# Interface swaps in a nanobody designed against a bacterial STAS domain-containing protein

The target is a bacterial STAS domain-containing protein.

Target sequence: MKPIFECDGEVCHISGATTFSYLDGLSKDLLTHAGKQQDMKIDLKQVSDCDSAFVALLMACLQIKKKQNQTLSLFGCPKKVLEMIDVYGLAESGIQIG

Starting nanobody, numbered sequentially along its chain: QVQLQESGGGTVQPGGSLKLSCSAAPEPGFSIDEMGWFRQAPGQEREFVAGIKWSSGSTYYADSVKGRFTISRDNAMNAVYLQMNSVKAEDTAVYYCAALGTGRGGNLIILQLYWGQGTQVTVSS

Here is the predicted structure of the unmutated complex.
Amino acid sequence: MKPIFECDGEVCHISGATTFSYLDGLSKDLLTHAGKQQDMKIDLKQVSDCDSAFVALLMACLQIKKKQNQTLSLFGCPKKVLEMIDVYGLAESGIQIG
Amino acid sequence: QVQLQESGGGTVQPGGSLKLSCSAAPEPGFSIDEMGWFRQAPGQEREFVAGIKWSSGSTYYADSVKGRFTISRDNAMNAVYLQMNSVKAEDTAVYYCAALGTGRGGNLIILQLYWGQGTQVTVSS
Repeated sequence: MKPIFECDGEVCHISGATTFSYLDGLSKDLLTHAGKQQDMKIDLKQVSDCDSAFVALLMACLQIKKKQNQTLSLFGCPKKVLEMIDVYGLAESGIQIG
Repeated sequence: QVQLQESGGGTVQPGGSLKLSCSAAPEPGFSIDEMGWFRQAPGQEREFVAGIKWSSGSTYYADSVKGRFTISRDNAMNAVYLQMNSVKAEDTAVYYCAALGTGRGGNLIILQLYWGQGTQVTVSS
């Protein structure tokens, strides 16, 4: 399922598959948002599938936010997303998991 | 960091075959997790073609190329290949190699995506 990235005020939502095959389109959306001068908050409750490509995108967003002295927070992480975060050590990178 | 270099592009007749190659030159401490191919035809958005997970060797393909294209790898050479068979006019595009890999930024593990420069494939009579 093609991923959709939409923002509702302070919180953005991702739905669908956040896998390698959809990476190009999803990365443009996420990196554009990460460049804004505000904390980045993403609801992942509707993410249906993911792989390590999603982790790479999140780390790229985190690097941008750290350079801006801002935060990246994830909410509603499905079990598969949490497992991937754990495998690649993303929690130690400074990403906030709610 | 990794540098990616595509090769093997060119002109091929409909129904013919062509093999693309992509070599990765990773910096020390960088390891590849997945590689694949994307393509972009004139006036169209870039689309996924094929991927291979590095540790397992598992492959997967866009529906438009299943049964005609095969992705493979050479771990010793850090290379990935795309065998294109039974090519069609709609396969005409710039083909991009992509790599997803991990490295170190100080004490942190960093997972990043890298793109090659692209190689042109033209299917014409």

Every structure and outcome here is a computed prediction, with no lab measurement behind it.

## Round 1: G106E and Q112G

G106E with Q112G is predicted to be affinity-reducing relative to the starting design, which is the reference until a variant improves on it. Both positions lie in CDR3, where G106 has no stable target contact and Q112 only grazes target A56 and Q63. The variant cannot be placed reliably. Exchanging glycines may alter the loop's shape, but these sparse contacts do not explain the loss.

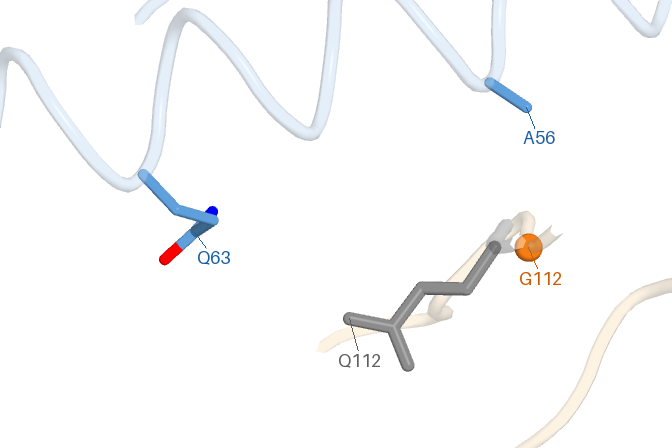
Q112G near target A56 and Q63, with the old side chain in gray, the new one in orange and target residues in blue. In every panel, a dashed line is a polar contact in that particular model; the description keeps to bonds found in a majority of the models.

## Round 2: T102R and Q112F

If T102R and Q112F are introduced into CDR3, binding is predicted to weaken. In the reference, T102 rests against target Y88 and Q112 sits at the edge of the interface. Both replacements are bulkier and may crowd this region, but the resulting pose is uncertain and neither swap is tested alone.

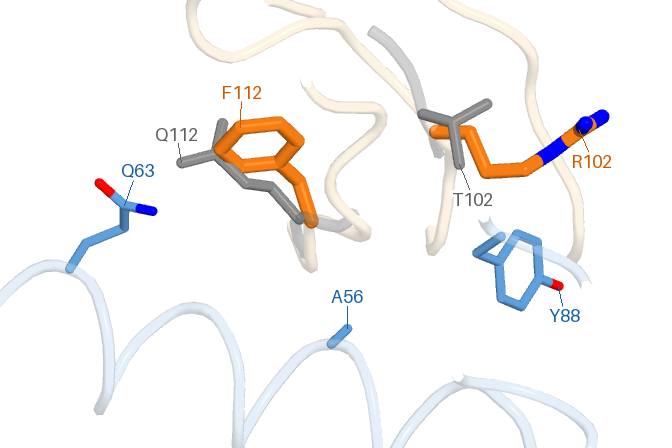
T102R and Q112F with target A56, Q63 and Y88.

## Round 3: L111D and L113E

L111D with L113E is expected to lower affinity. In CDR3, L111 fits against target S52, V55, A56 and Y88, while L113 meets target L23. No dependable pose emerges for the variant. Carboxylates are costly to remove from water, so they probably suit this largely nonpolar helical surface poorly.

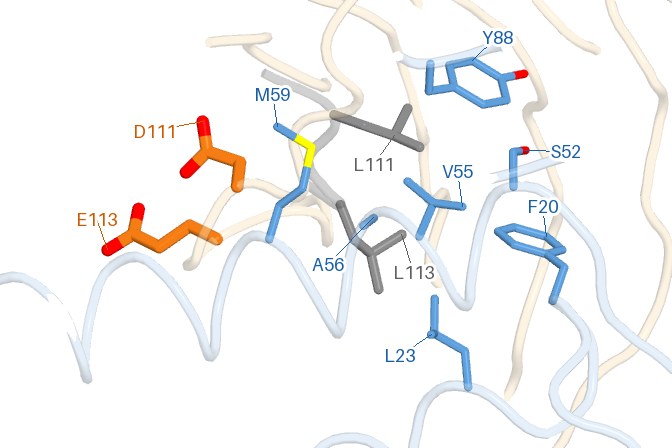
L111D and L113E laid onto the reference pose, with target residues including L23, V55, A56 and Y88.

## Round 4: Q112V

Q112V is predicted to be affinity-neutral. Valine gives up this CDR3 position's marginal contact with target A56 and Q63, and binder T102 loses its packing against target Y88. Neither interaction appears essential. With no gain, the swap is not kept.

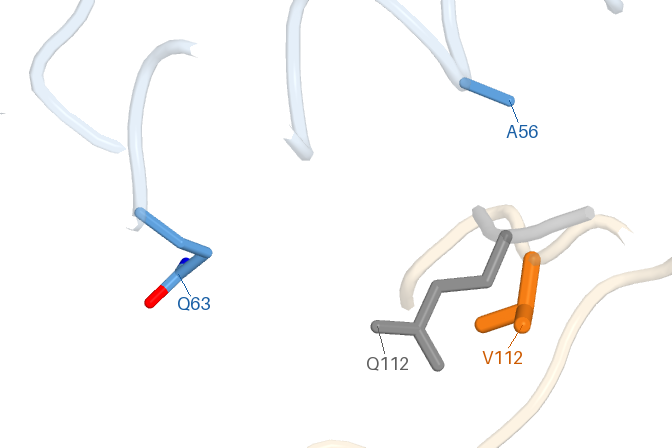
Q112V with target A56 and Q63.

## Round 5: L111E

With L111E in CDR3, modelled binding weakens. The leucine covers target S52, V55, A56 and Y88, whereas the glutamate variant has no well-defined placement. This swap isolates position 111 and suggests that a charged side chain cannot replace the leucine's hydrophobic packing.

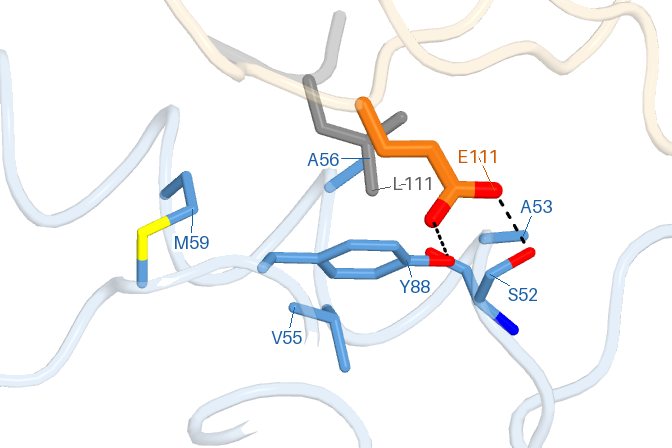
L111E with target S52, A53, V55, A56, M59 and Y88.

## Round 6: K53N

K53N in the binder is expected to lower affinity. K53, in CDR2, forms a salt bridge with target D51, and the complex becomes uncertain after the swap. Asparagine is shorter and uncharged. The lysine's charge may matter in this reference partly because binder E34 places a second negative charge near target D51.

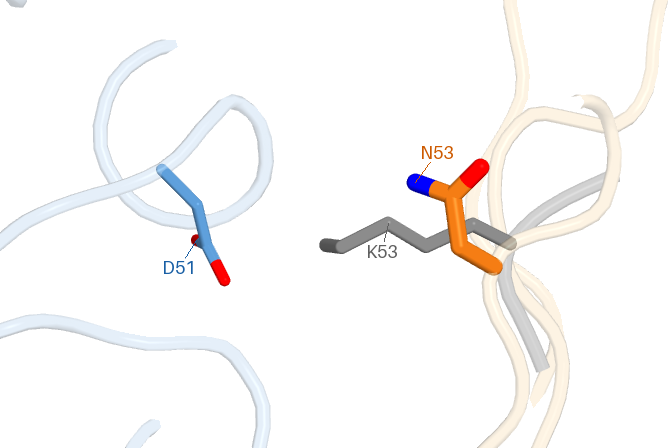
K53N with target D51.

## Round 7: G36L and L111Y

The computed effect of G36L with L111Y is affinity-reducing. G36 in CDR1 lies just within reach of target F20, and L111 in CDR3 occupies the patch around target V55 and Y88. Both swaps add bulk, and the variant finds no convincing pose. Crowding is plausible at either position, though their effects cannot be separated.

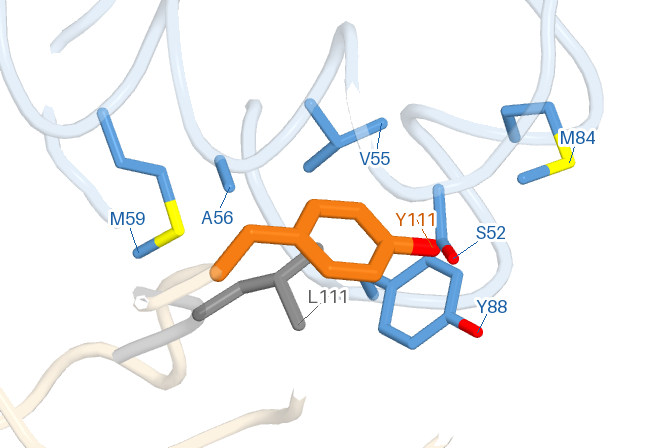
L111Y laid onto the reference pose, with target S52, V55, A56, M59, M84 and Y88.

## Round 8: A98V and L100Y

If A98V and L100Y enter CDR3, binding is expected to weaken. A98 only brushes target F20, while L100 sits against target F20, S52 and A53. Tyrosine's rigid ring may be too large for that space. With paired swaps and an unreliable pose, this reading is tentative.

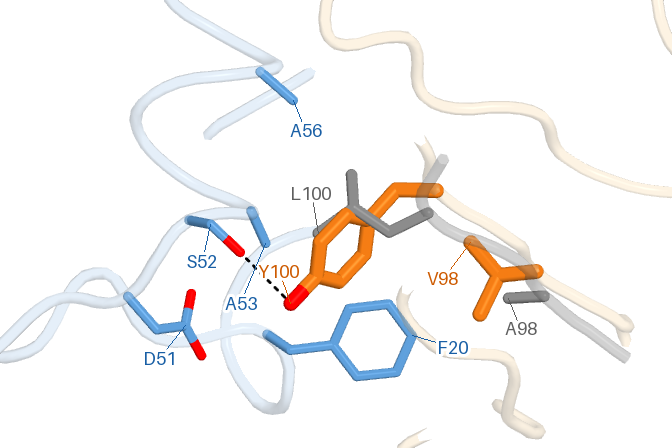
L100Y and A98V with target F20, D51, S52, A53 and A56.

## Round 9: E34V and L100W

E34V with L100W is predicted to be strongly affinity-reducing. E34 in CDR1 contacts target F20 but lies near the like-charged target D51. Valine removes that charge, yet the variant cannot be positioned with confidence. Tryptophan may overfill the space that CDR3 L100 occupies beside target F20, S52 and A53, although valine could also contribute to the loss.

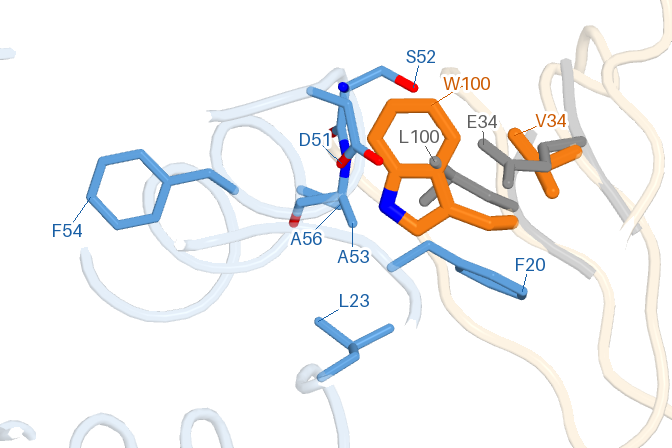
L100W and E34V laid onto the reference pose, with target residues including F20, D51, S52 and A53.

## Round 10: Y60N and T102V

With Y60N and T102V, predicted binding stays about the same. Position 60 in CDR2 trades a faint contact with target F20 for one with target S21, and position 102 in CDR3 loosens against target Y88. Meanwhile, binder D33 gains a hydrogen bond to target S52 and binder I109 settles against target Y88. These shifts may offset one another, and neither swap is kept.

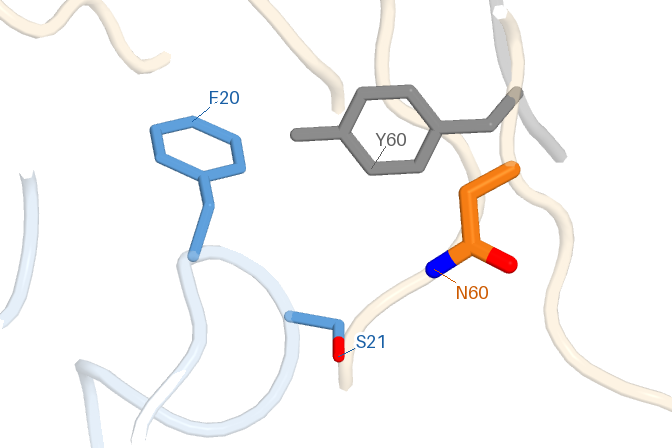
Y60N with target F20 and S21.

## Round 11: G36F

G36F in CDR1 is expected to lower affinity sharply. The glycine makes minimal contact with target F20, and the phenylalanine variant has no trustworthy pose. Glycine's lack of a side chain probably leaves room for the target's ring, so a position with little contact can still be tightly constrained.

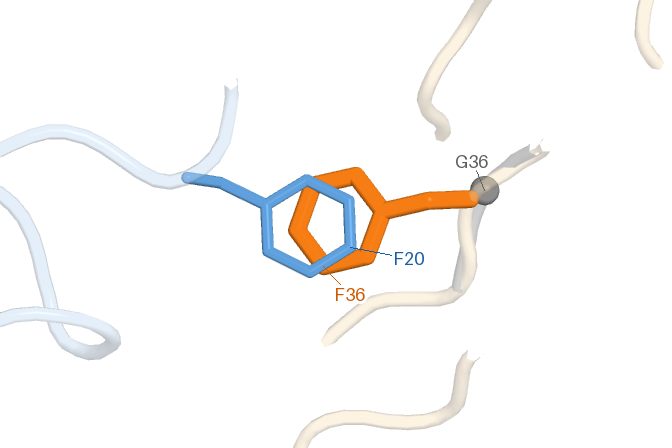
G36F laid onto the reference pose, with target F20.

## Round 12: L111E and Q112F

The CDR3 pair L111E and Q112F is computed to be affinity-reducing. As in round 5, a charge replaces the leucine lying against target S52, V55, A56 and Y88, and the pose becomes uncertain. An aromatic ring at the peripheral position 112 does not rescue the glutamate.

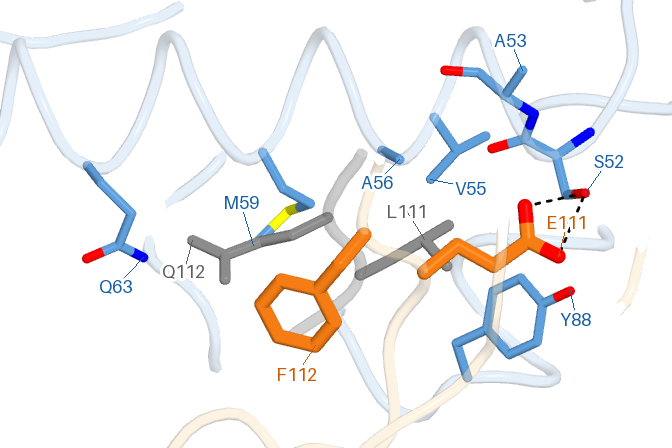
L111E and Q112F with target residues including V55, A56, Q63 and Y88.

## Round 13: L113V

If L113V is introduced into CDR3, binding is predicted to improve. Valine keeps the leucine's contact with target L23, and binder framework residues F38 and W115 now also pack against that residue. The shorter side chain may let its neighbours close in while keeping the patch hydrophobic. This variant becomes the reference.

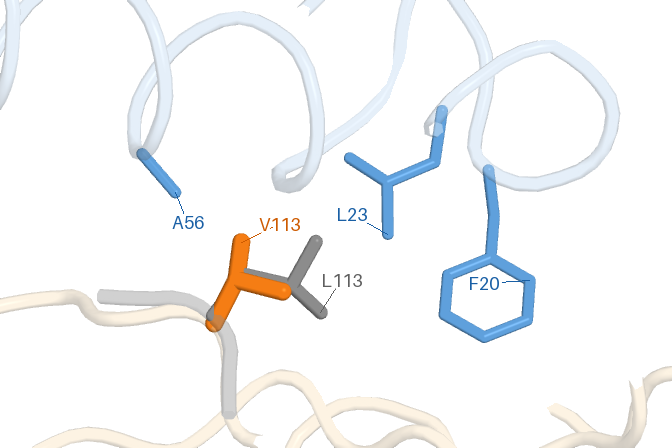
L113V with target F20, L23 and A56.

## Round 14: E34Q and I109V

E34Q with I109V is expected to raise affinity. In CDR1, glutamine preserves the contact with target F20 and replaces the charge repulsion at target D51 with a hydrogen bond. Binder Y60 also gains packing against target F20. Position 109 in CDR3 only skims target M59 and Y88 before and after. The contacts point to E34Q, but it is not isolated, and both swaps pass into the reference.

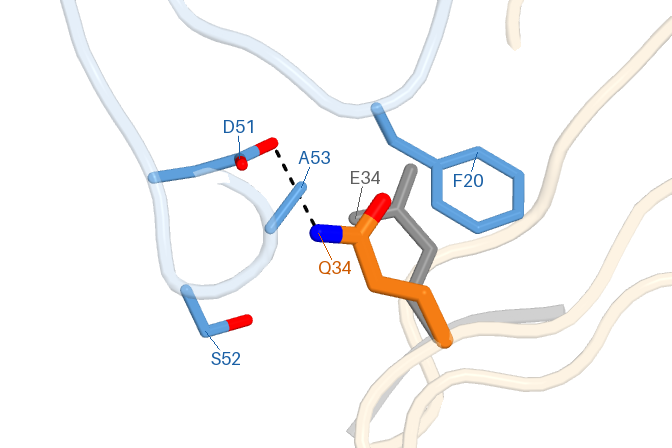
E34Q with target F20, D51, S52 and A53.

## Round 15: L111N

L111N is predicted to be strongly affinity-reducing. The CDR3 leucine's packing against target S52, V55, A56 and Y88 dwindles to a light touch on A56. A new salt bridge between binder E45 and target K28 does not compensate. Since neutral asparagine is also disfavored, the position seems to need nonpolar surface of the leucine's kind, beyond simply avoiding charge.

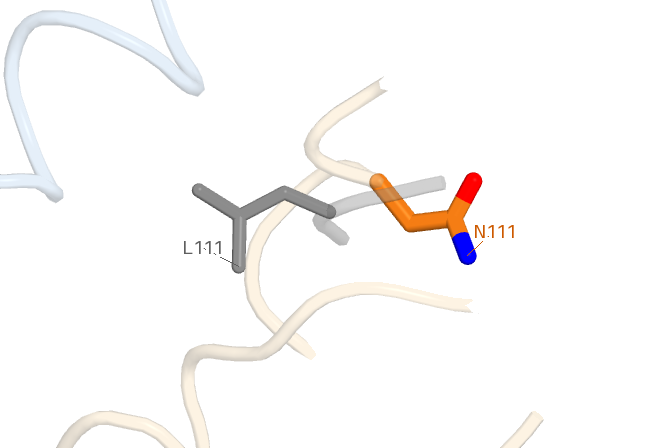
L111N, with the old binder laid onto the new pose.

## Round 16: A98V and L100V

With A98V and L100V in CDR3, modelled binding improves. V98 packs against target F20, which alanine scarcely reaches, and V100 retains the leucine's contacts with target F20, S52 and A53. Enlarging one side chain while trimming the other may fit the target's ring more closely. The contrast with round 8 casts suspicion on L100Y there, although the reference has since changed. Both swaps are carried forward.

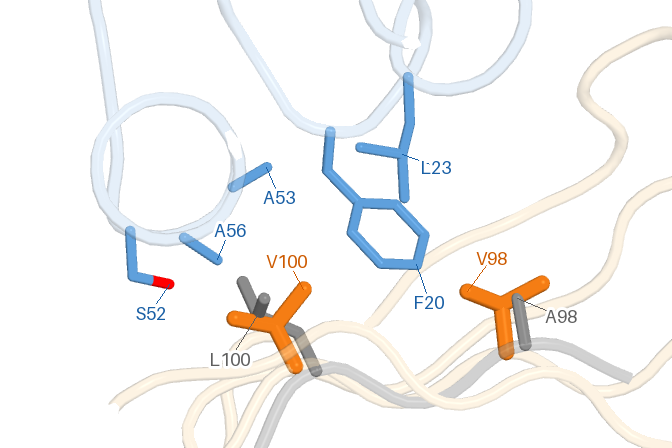
L100V and A98V with target F20, L23, S52, A53 and A56.

## Round 17: Q34L and V113M

Q34L with V113M is expected to lower affinity. In the current reference, Q34 in CDR1 hydrogen-bonds to target D51 and S52. Leucine contacts target F20, D51 and A53, but its side chain cannot form those bonds. In CDR3, methionine reaches beyond target L23 to A56 and L57, while binder Y60 loses its packing against target F20. The wider nonpolar contact apparently does not repay these losses, though each swap's share is unknown.

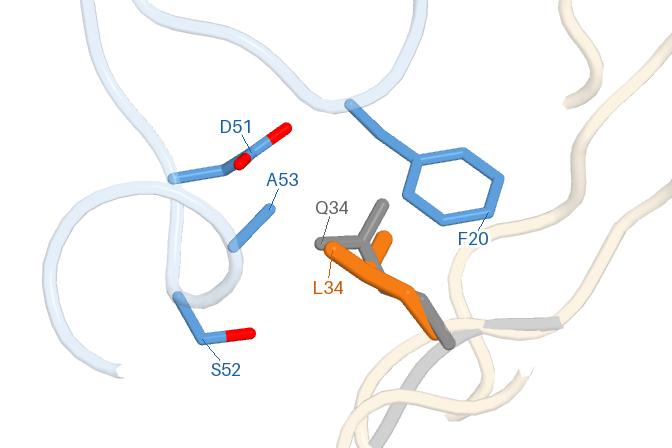
Q34L with target F20, D51, S52 and A53.

## Round 18: G36I and V100N

The computed effect of G36I with V100N is strongly affinity-reducing. G36 in CDR1 borders target F20, and V100 in CDR3 lies against target F20, S52 and A53. The variant yields no reliable complex. Isoleucine may obstruct the target's ring, consistent with the other enlargements at position 36, while asparagine makes the ring's surroundings more polar.

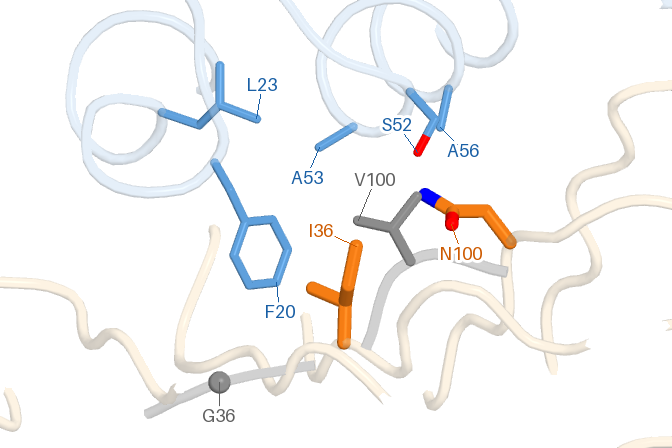
V100N and G36I with target F20, L23, S52, A53 and A56.

## Round 19: V100N

If V100N alone is introduced into CDR3, binding is predicted to weaken greatly. Asparagine hydrogen-bonds to target S52 and still meets A53, but no longer packs against F20. Hydrogen bonds from binder D33 to target Y88 and from binder Q34 to target S52 also disappear, although binder L111 gains contact with target M59. The new polar bond seems a poor exchange for hydrophobic cover of target F20.

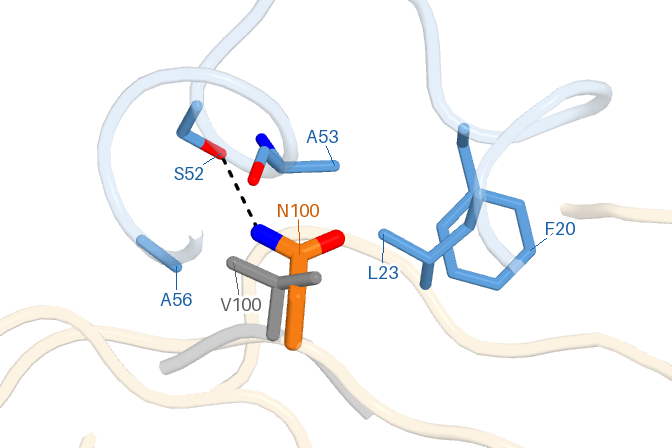
V100N with target F20, L23, S52, A53 and A56.

## Final design

The best design is the reference established in round 16, carrying E34Q, A98V, L100V, I109V and L113V. Its predicted binding is far better than that of the starting nanobody, and its interface is modelled with confidence.

Final sequence: QVQLQESGGGTVQPGGSLKLSCSAAPEPGFSIDQMGWFRQAPGQEREFVAGIKWSSGSTYYADSVKGRFTISRDNAMNAVYLQMNSVKAEDTAVYYCVAVGTGRGGNLVILQVYWGQGTQVTVSS

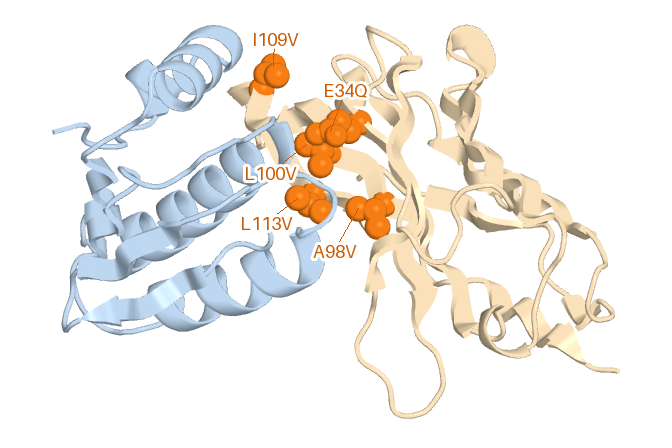
The final complex, with the target in pale blue, the binder in pale orange and side chains that differ from the start as orange spheres.

## What the target wants from a binder

The predictions favor a close-fitting, largely hydrophobic pocket for target F20, lined by binder Q34, F38, F48, Y60, V98 and V100, with glycine retained at 36. On the target's helices, they favor binder L111 against S52, V55, A56 and Y88, and a compact valine at binder position 113 against target L23.

Polar partners complete the modelled interface. Binder Q34 offers a neutral amide to target D51 and S52, and binder D33 hydrogen-bonds to target S52 and Y88. Framework R46 and E45 form salt bridges with target D24 and K28, respectively, although no swap tests them. Lysine is preferred to asparagine at binder position 53, at least in the starting design.

The predictions disfavor designs with bulk at binder position 36, aromatic rings or asparagine at 100, and charged or polar residues at 111. Binder positions 60, 102 and 112 tolerate some swaps without gain. Overall, the favored designs come from small adjustments of aliphatic size and from a hydrogen-bonding amide in place of a like charge.